# Side-chain replacements in a minibinder for a YhcH/YjgK/YiaL family protein

A lysine on one loop of the target meets the starting binder in several ways: its backbone hydrogen bonds to the binder's strands, while its side chain offers a greasy stem and a charged tip. The target is a YhcH/YjgK/YiaL family protein from Phycisphaerales, possibly just one domain of it, and the binder has 64 residues.

Target sequence: MIVDVLNRADYLKNLGPNFQTALAFLNKPRLDELEDDRYDLHGDDVFAIVQTYMTKPVDQRKWEAHKKYLDIQYIISGHEHIGYTQLSMVKPLVPYDAKKEIAFFKGEPGLGSFIPMKAGMFMVLGPQDAHMPSVTLTVPEEVRKIVVKVAVEPTVYPK

Starting binder: MRVFIRRSNGERERFDADDVEDVDVSDDGRTVTLRDANGKTHTFPSRRVKEFYQSQDAAVVDLD

A model of the two together, with the target as the first chain:
Amino acid sequence: MIVDVLNRADYLKNLGPNFQTALAFLNKPRLDELEDDRYDLHGDDVFAIVQTYMTKPVDQRKWEAHKKYLDIQYIISGHEHIGYTQLSMVKPLVPYDAKKEIAFFKGEPGLGSFIPMKAGMFMVLGPQDAHMPSVTLTVPEEVRKIVVKVAVEPTVYPK
Amino acid sequence: MRVFIRRSNGERERFDADDVEDVDVSDDGRTVTLRDANGKTHTFPSRRVKEFYQSQDAAVVDLD
Repeated sequence: MIVDVLNRADYLKNLGPNFQTALAFLNKPRLDELEDDRYDLHGDDVFAIVQTYMTKPVDQRKWEAHKKYLDIQYIISGHEHIGYTQLSMVKPLVPYDAKKEIAFFKGEPGLGSFIPMKAGMFMVLGPQDAHMPSVTLTVPEEVRKIVVKVAVEPTVYPK
Repeated sequence: MRVFIRRSNGERERFDADDVEDVDVSDDGRTVTLRDANGKTHTFPSRRVKEFYQSQDAAVVDLD
């Protein structure tokens, strides 16, 4: 798991070409003018989802994890908390569904670190990271977010 | 949850999912069904469901 601001994220290029593709997209001007949609960035290896939603209290959220893709969750506008814990700290709630690319988990009350996220910040979450997105600790508010999906096992091309 | 549906011919369907409670893929992998908050279902047949990704807040579906 990584948490940082986008203007200090150049080091993510060292994680491979697909992270370079993700950063190139996130560094485009006027990201706030994108429509809520899916954007293909590189084959099946990198794509982005732009979405708008209202945050919810912890008791209306679940722990989730993915297996095929890492998340780069970038806040365009608004404020939320993203809960983070190691996957080993949670118990299965809904088994991994390979068709939906998701599993859900249950944690003990008070489990996890809830990190305040605001415009310009990002979080990188791998398959070993359980996360609880879109959380408010106060009142619901509107958030615009980009989630860049980066394949864990990138496509290997012949030289 | 919000649902984004895309077809192989390039057509996009942005089903407003403020009211979507559930998204399922049929056992034969050819149909996606959305159930809204009013209990109404919306069915999207295809040759196959190519990709399906979900979070708690969104689903993304590619149909062939």

All structures and outcomes here come from computational predictions of the interface, not from measurements.

That lysine is the target's Lys100. Each round changes the binder and compares the variant with the best design so far, which at first is the starting binder.

## Round 1: Ser26Gln

Problem: Is Ser26Gln predicted to strengthen or weaken binding?

Solution: Neither; predicted binding stays about the same. In this binder loop, serine and the longer glutamine both only graze the target's Lys99, so the extra reach seems to find little use. Serine stays.

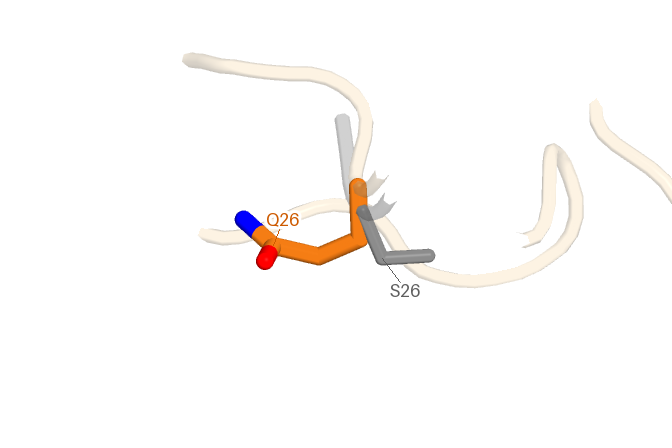
Ser26Gln, with the old side chain gray and the new one orange; target residues, blue in these close-ups, are too distant to be drawn here. Only one of the repeated predictions is pictured each time, with dashes for its possible hydrogen bonds; a bond that most other predictions lack is treated as absent in the text.

## Round 2: Phe52Trp

Problem: Would the Phe52Trp variant be expected to lose grip on the target?

Solution: Yes, its predicted grip loosens. Both rings lie against the target's Lys99 and Lys100, but the binder's neighboring Tyr53 shifts its packing from the target's Tyr69 and Glu101 to Ile49. The larger ring probably disturbs the seating of this strand. Phenylalanine stays.

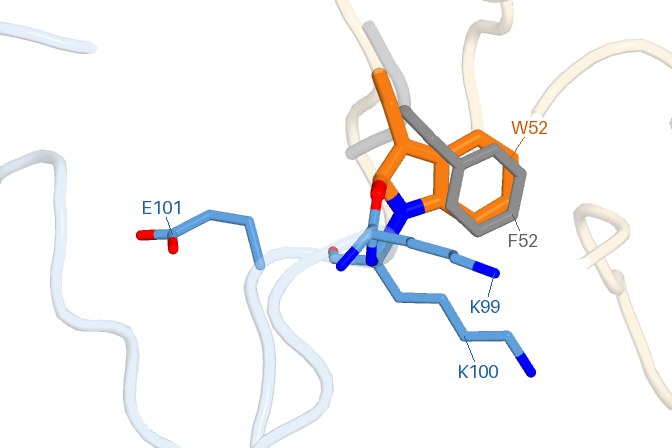
Phe52Trp with the target's Lys99, Lys100 and Glu101.

## Round 3: Ala58Ser

Problem: Does Ala58Ser impair predicted binding?

Solution: No; modelled binding is left intact. Alanine, on a binder strand, brushes the target's Gln51, and serine adds a hydrogen bond to it. That bond may merely replace one with water. Alanine stays.

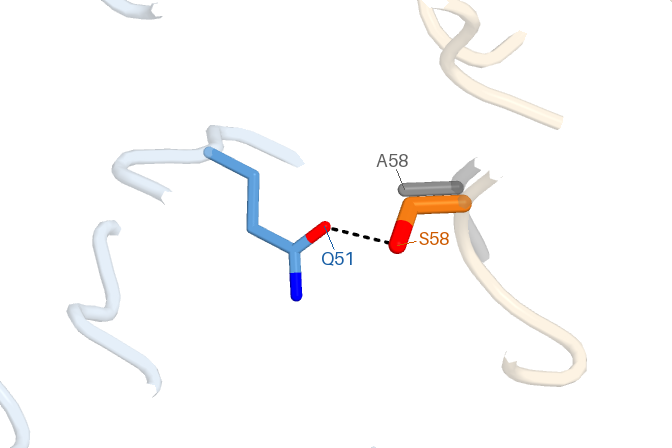
Ala58Ser with the target's Gln51.

## Round 4: Ser26Asp + Gln56Glu

Problem: Is predicted binding better or worse with Ser26Asp + Gln56Glu?

Solution: Far worse, and the complex cannot be modelled reliably. The binder's original Gln56, in a loop, nestles against the target's Arg61, Lys62 and Phe104 and hydrogen bonds to Glu64 and the Lys62 backbone. Glutamate cannot donate hydrogen bonds as the amide does and would face a like charge in Glu64. That is a plausible cause, though Asp26 may contribute. Neither replacement is kept.

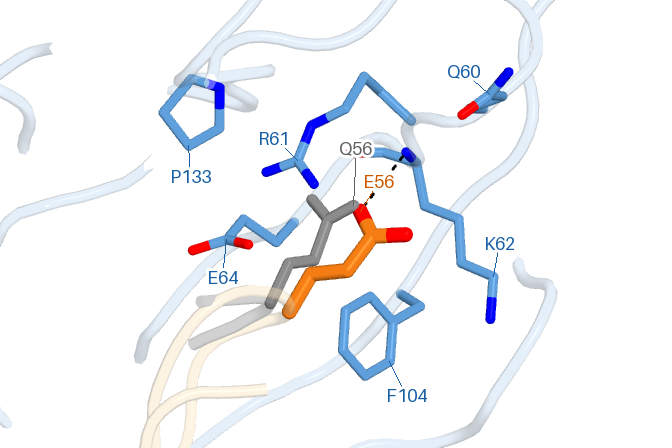
Gln56Glu with the target's Arg61, Lys62, Glu64 and Phe104.

## Round 5: Ser26Met + Gln56Glu

Problem: Does Ser26Met + Gln56Glu leave predicted affinity intact?

Solution: No, predicted affinity drops, and the binder's placement is again uncertain. A loss with either acidic or hydrophobic chemistry at binder position 26 casts suspicion on the shared Glu56. Both replacements are dropped.

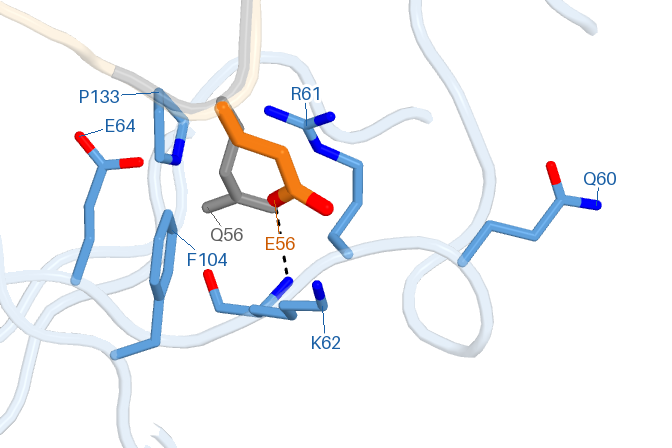
Gln56Glu with the target's Arg61, Lys62, Glu64 and Phe104.

## Round 6: Gln56Glu + Val60Thr

Problem: Is binding expected to get worse or better with Gln56Glu + Val60Thr?

Solution: Much worse, most likely, with no dependable model of the new contacts. The binder's original Val60 rests against the target's Arg38 and Ile49, and threonine has nearly the same shape. Glu56 is again the common suspect, although it is never tested alone. Neither is kept.

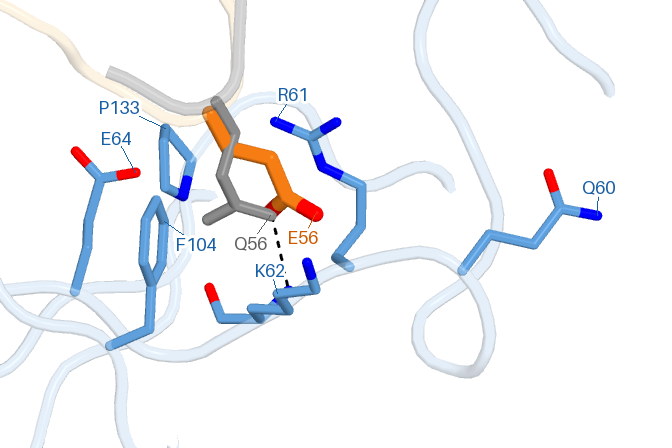
Gln56Glu with the target's Arg61, Lys62, Glu64 and Phe104.

## Round 7: Tyr53Val

Problem: Is Tyr53Val predicted to strengthen or weaken binding?

Solution: It is predicted to strengthen it. Tyrosine contacts the target's Phe47, Tyr69 and Glu101, hydrogen bonding to Tyr69. Valine keeps only Phe47 and Glu101, but the binder's Glu51 takes over the bond to Tyr69, and its Val60 reaches Phe47. A compact residue well suited to a strand apparently lets its neighbors settle closer. This becomes the best design so far.

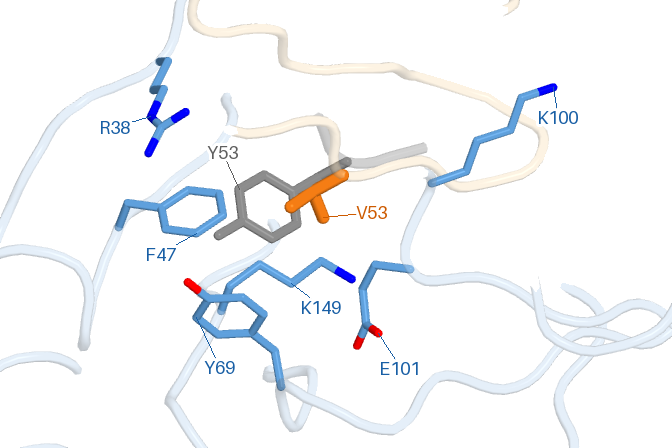
Tyr53Val with the target's Phe47, Tyr69 and Glu101.

## Round 8: Phe52Ser

Problem: Would the Phe52Ser variant be expected to lose grip?

Solution: Yes, its modelled grip loosens. Phenylalanine leans on the target's Lys100, whereas serine only skims that loop, and the binder's Asp24 loses its salt bridge to Lys100. Serine is probably too small and polar to support the lysine's stem. Phenylalanine stays.

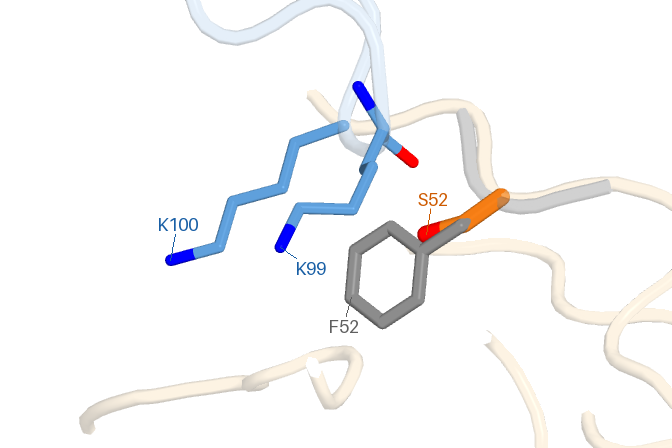
Phe52Ser with the target's Lys99 and Lys100.

## Round 9: Asp27Asn

Problem: Does Asp27Asn impair predicted binding?

Solution: No; computed binding is about unchanged. The binder's loop aspartate forms a salt bridge with the target's Lys99, which neutral asparagine scarcely reaches. This ion pair seems to contribute little. Aspartate stays.

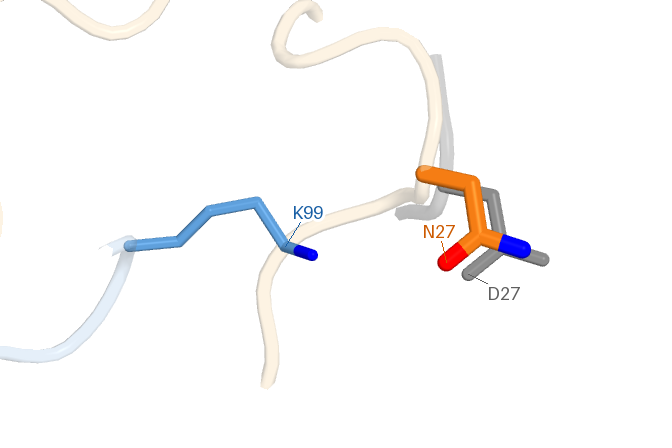
Asp27Asn with the target's Lys99.

## Round 10: Val23Gln + Gln56Trp

Problem: Is predicted binding better or worse with Val23Gln + Gln56Trp?

Solution: Far worse, with no trustworthy arrangement of the complex. The binder's original Val23 makes a backbone hydrogen bond to the target's Lys100, and its Gln56 bonds to Lys62 and Glu64. Glutamine could unsettle the strand at 23, or tryptophan could be too bulky at 56; the effects cannot be separated. Both are dropped.

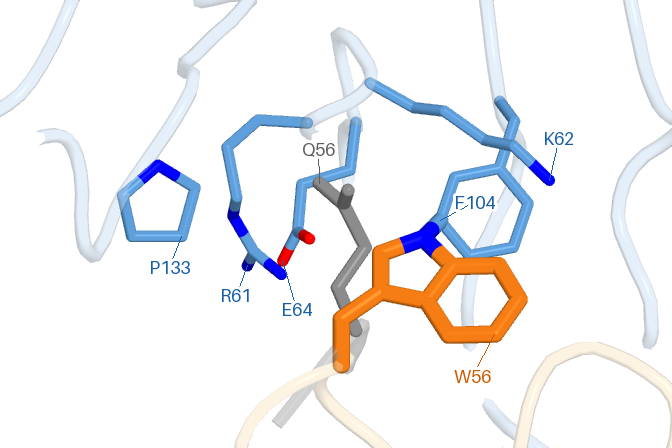
Gln56Trp with the target's Arg61, Lys62, Glu64 and Phe104.

## Round 11: Val60Ile

Problem: Does Val60Ile leave predicted affinity intact?

Solution: No, predicted affinity drops. Valine, on a binder strand, sits against the target's Arg38, Phe47 and Ile49. Isoleucine is larger yet loses Phe47, which suggests there is little room for its extra carbon. Valine stays.

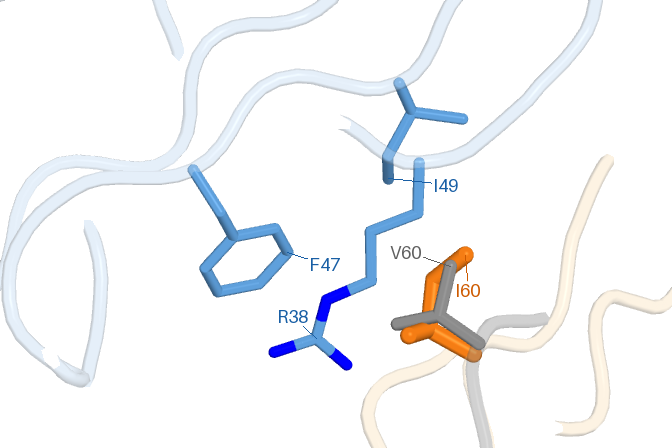
Val60Ile with the target's Arg38, Phe47 and Ile49.

## Round 12: Asp62Trp

Problem: Is binding expected to get worse or better with Asp62Trp?

Solution: Much worse, most likely. A salt bridge to the target's Arg38 gives way to ring packing against it. The binder's Phe4 also loses the target's Ile49, and its Arg6 moves from Arg38 toward Asp37. The bulky ring seems to displace the binder's first strand, which may matter more than the lost charge. Aspartate stays.

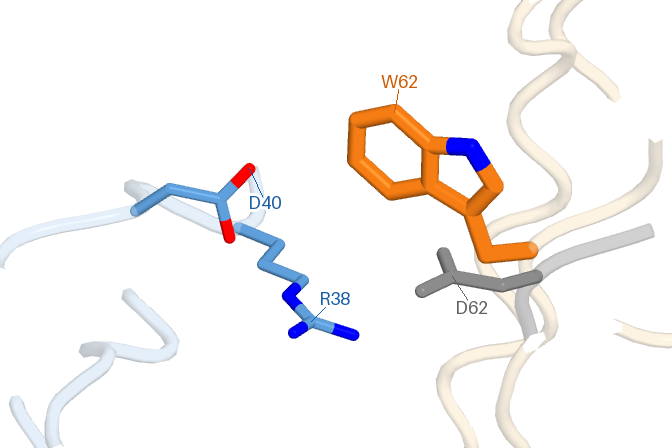
Asp62Trp with the target's Arg38 and Asp40.

## Round 13: Val23Asp

Problem: Is Val23Asp predicted to strengthen or weaken binding?

Solution: It is predicted to weaken it. Binder position 23 loses its backbone hydrogen bond to the target's Lys100, and the binder's Asp24 and Asp27 lose their salt bridges to Lys100 and Lys99. Aspartate favors strands less than valine does, so it may pull this edge out of position. Valine stays.

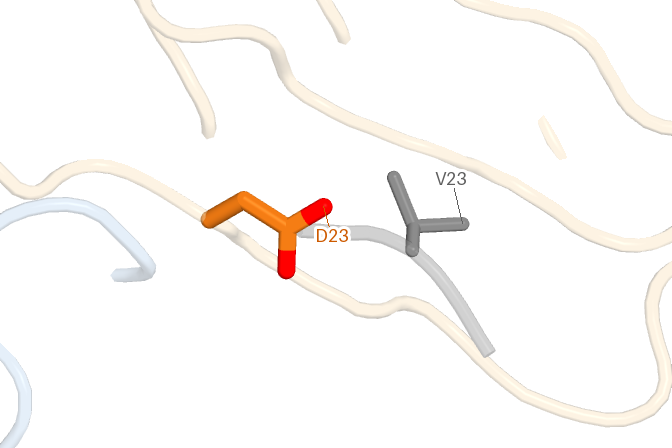
Val23Asp, with the old binder laid onto the new pose and no target residue near enough to draw.

## Round 14: Arg2Met

Problem: Would the Arg2Met variant be expected to lose grip?

Solution: No, its predicted grip tightens greatly. Arginine, on the binder's first strand, forms a salt bridge with the target's Asp36. Methionine still touches Asp36 and also lies against Gln51 and Thr52. The binder's Arg14 trades its salt bridges with the target's Glu35 and Asp37 for packing against Asp36. Close fit by a flexible, uncharged side chain apparently outweighs these ion pairs. This becomes the best design so far.

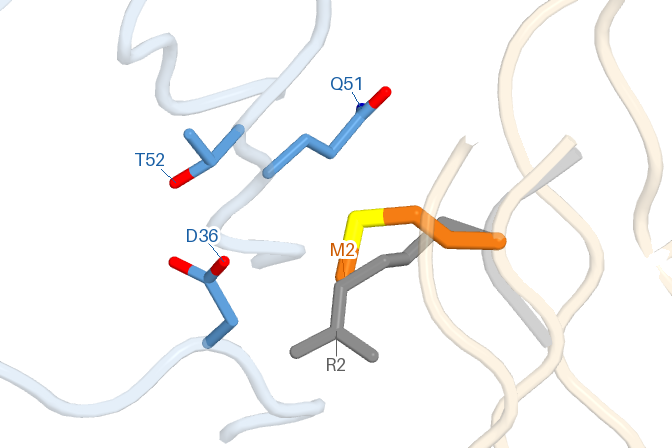
Arg2Met with the target's Asp36, Gln51 and Thr52.

## Round 15: Val60Thr

Problem: Does Val60Thr impair predicted binding?

Solution: No; modelled binding is left intact. Threonine stays against the target's Arg38 and Ile49 and adds a hydrogen bond to Arg38, perhaps offsetting the loss of Phe47 and of the salt bridge from the binder's Asp62. Since isoleucine also loses Phe47, that loss alone seems not to explain round 11. Valine stays.

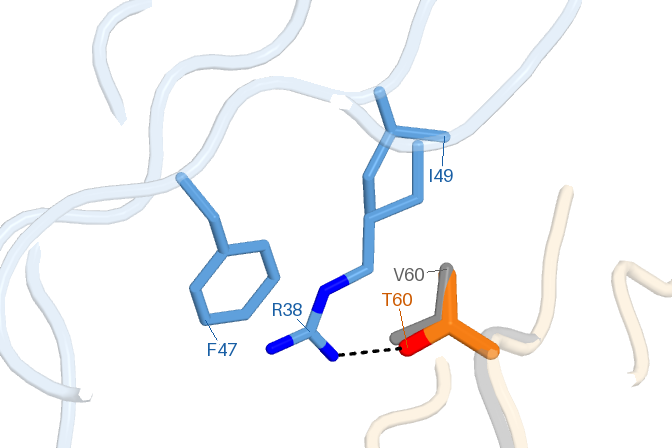
Val60Thr with the target's Arg38, Phe47 and Ile49.

## Round 16: Phe52Leu + Val60Thr

Problem: Is predicted binding better or worse with Phe52Leu + Val60Thr?

Solution: Better. Leucine keeps phenylalanine's contact with the target's Lys100, and threonine again bonds to Arg38. The binder's Glu51 leaves the like charge of the target's Asp44 and pairs with Lys68. Val60Thr alone makes little difference, so the gain points to leucine, possibly in concert with threonine. Its smaller hydrophobic side chain may let the strand sit more comfortably. Both enter the best design so far.

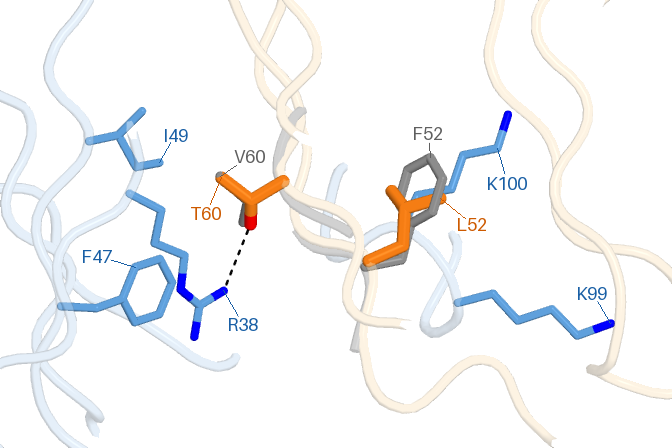
Phe52Leu + Val60Thr with the target's Arg38, Phe47, Ile49, Lys99 and Lys100.

## Round 17: Asp27Glu

Problem: Does Asp27Glu leave predicted affinity intact?

Solution: Yes, predicted affinity is intact. The binder's aspartate now only grazes the target's Lys99, and glutamate finds no lasting partner. This loop position again looks peripheral. Aspartate stays.

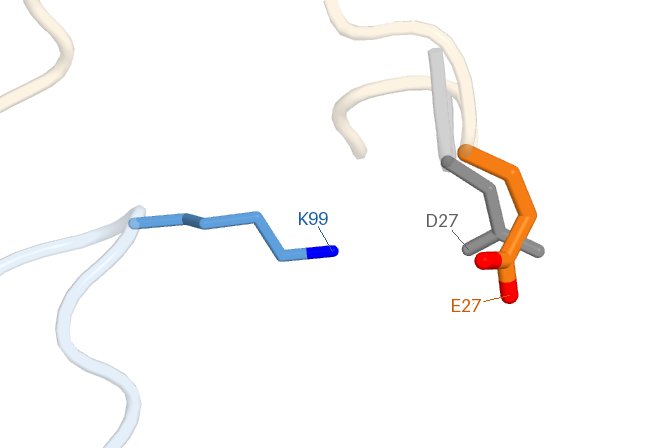
Asp27Glu with the target's Lys99.

## Round 18: Asp24Glu

Problem: Is binding expected to get worse or better with Asp24Glu?

Solution: Most likely neither. Both acids reach from the binder's strand to form a salt bridge with the target's Lys100. Glutamate also approaches the target's Asp97, a like charge, with no clear net cost. Aspartate stays.

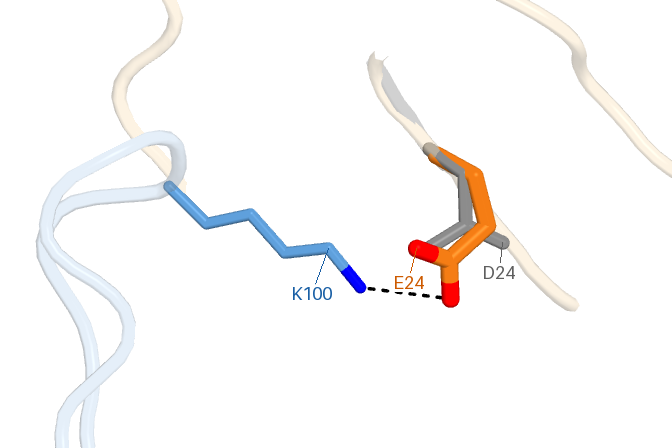
Asp24Glu with the target's Lys100.

## Round 19: Asp62Glu

Problem: Is Asp62Glu predicted to strengthen or weaken binding?

Solution: Neither; predicted binding stays about the same. The binder's aspartate now scarcely reaches the target's Arg38, while glutamate lies along it and restores the salt bridge. With the binder's Thr60 already bonded to that arginine, another partner may add little. Aspartate stays.

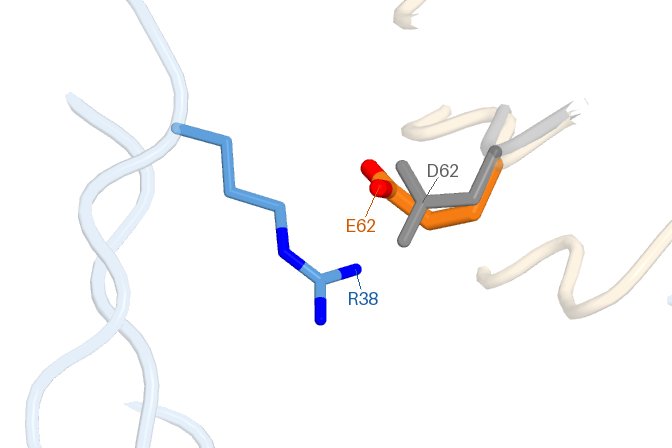
Asp62Glu with the target's Arg38.

## The final design

The best design overall comes from round 16 and carries Arg2Met + Phe52Leu + Tyr53Val + Val60Thr. It is predicted to bind far better than the starting binder, with a confidently modelled interface.

Final binder: MMVFIRRSNGERERFDADDVEDVDVSDDGRTVTLRDANGKTHTFPSRRVKELVQSQDAATVDLD

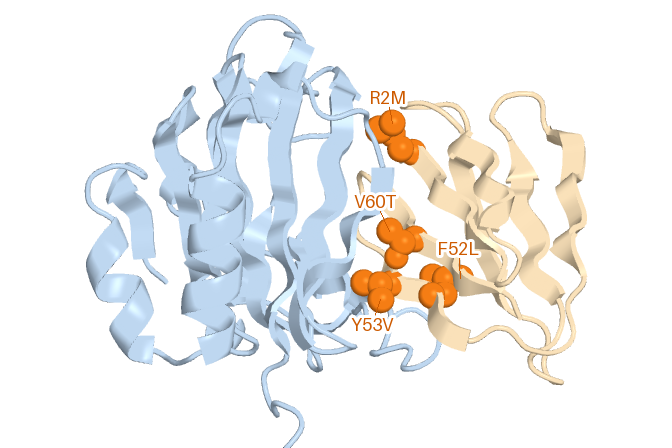
The final complex, with the target pale blue, the binder pale orange and the side chains that differ from the start as orange spheres.

## What this target wants from a binder

The predictions favor well-fitted, moderately sized side chains on the binder's strands. Methionine suits position 2, against the target's Asp36, Gln51 and Thr52, with the binder's Phe4 alongside covering Asp36, Asp37 and Ile49. Valine suits position 53, against the target's Phe47 and Glu101. Position 60 prefers the size of valine or threonine beside the target's Arg38 and Ile49.

At the target's Lys100, the predictions favor leucine at binder position 52, tested only together with Thr60, and valine at 23 to maintain the backbone bond. Either acid serves at 24. Glutamine is the safest choice at 56, bonded to the target's Lys62 and Glu64, though every replacement there came with a second change.

The predictions argue against tryptophan at binder positions 52 and 62, serine at 52, isoleucine at 60 and aspartate at 23, and probably against glutamate or tryptophan at 56. Modest polar changes at 26, 27, 58 and 62 make little difference, so an added hydrogen bond or salt bridge alone should not be expected to strengthen binding.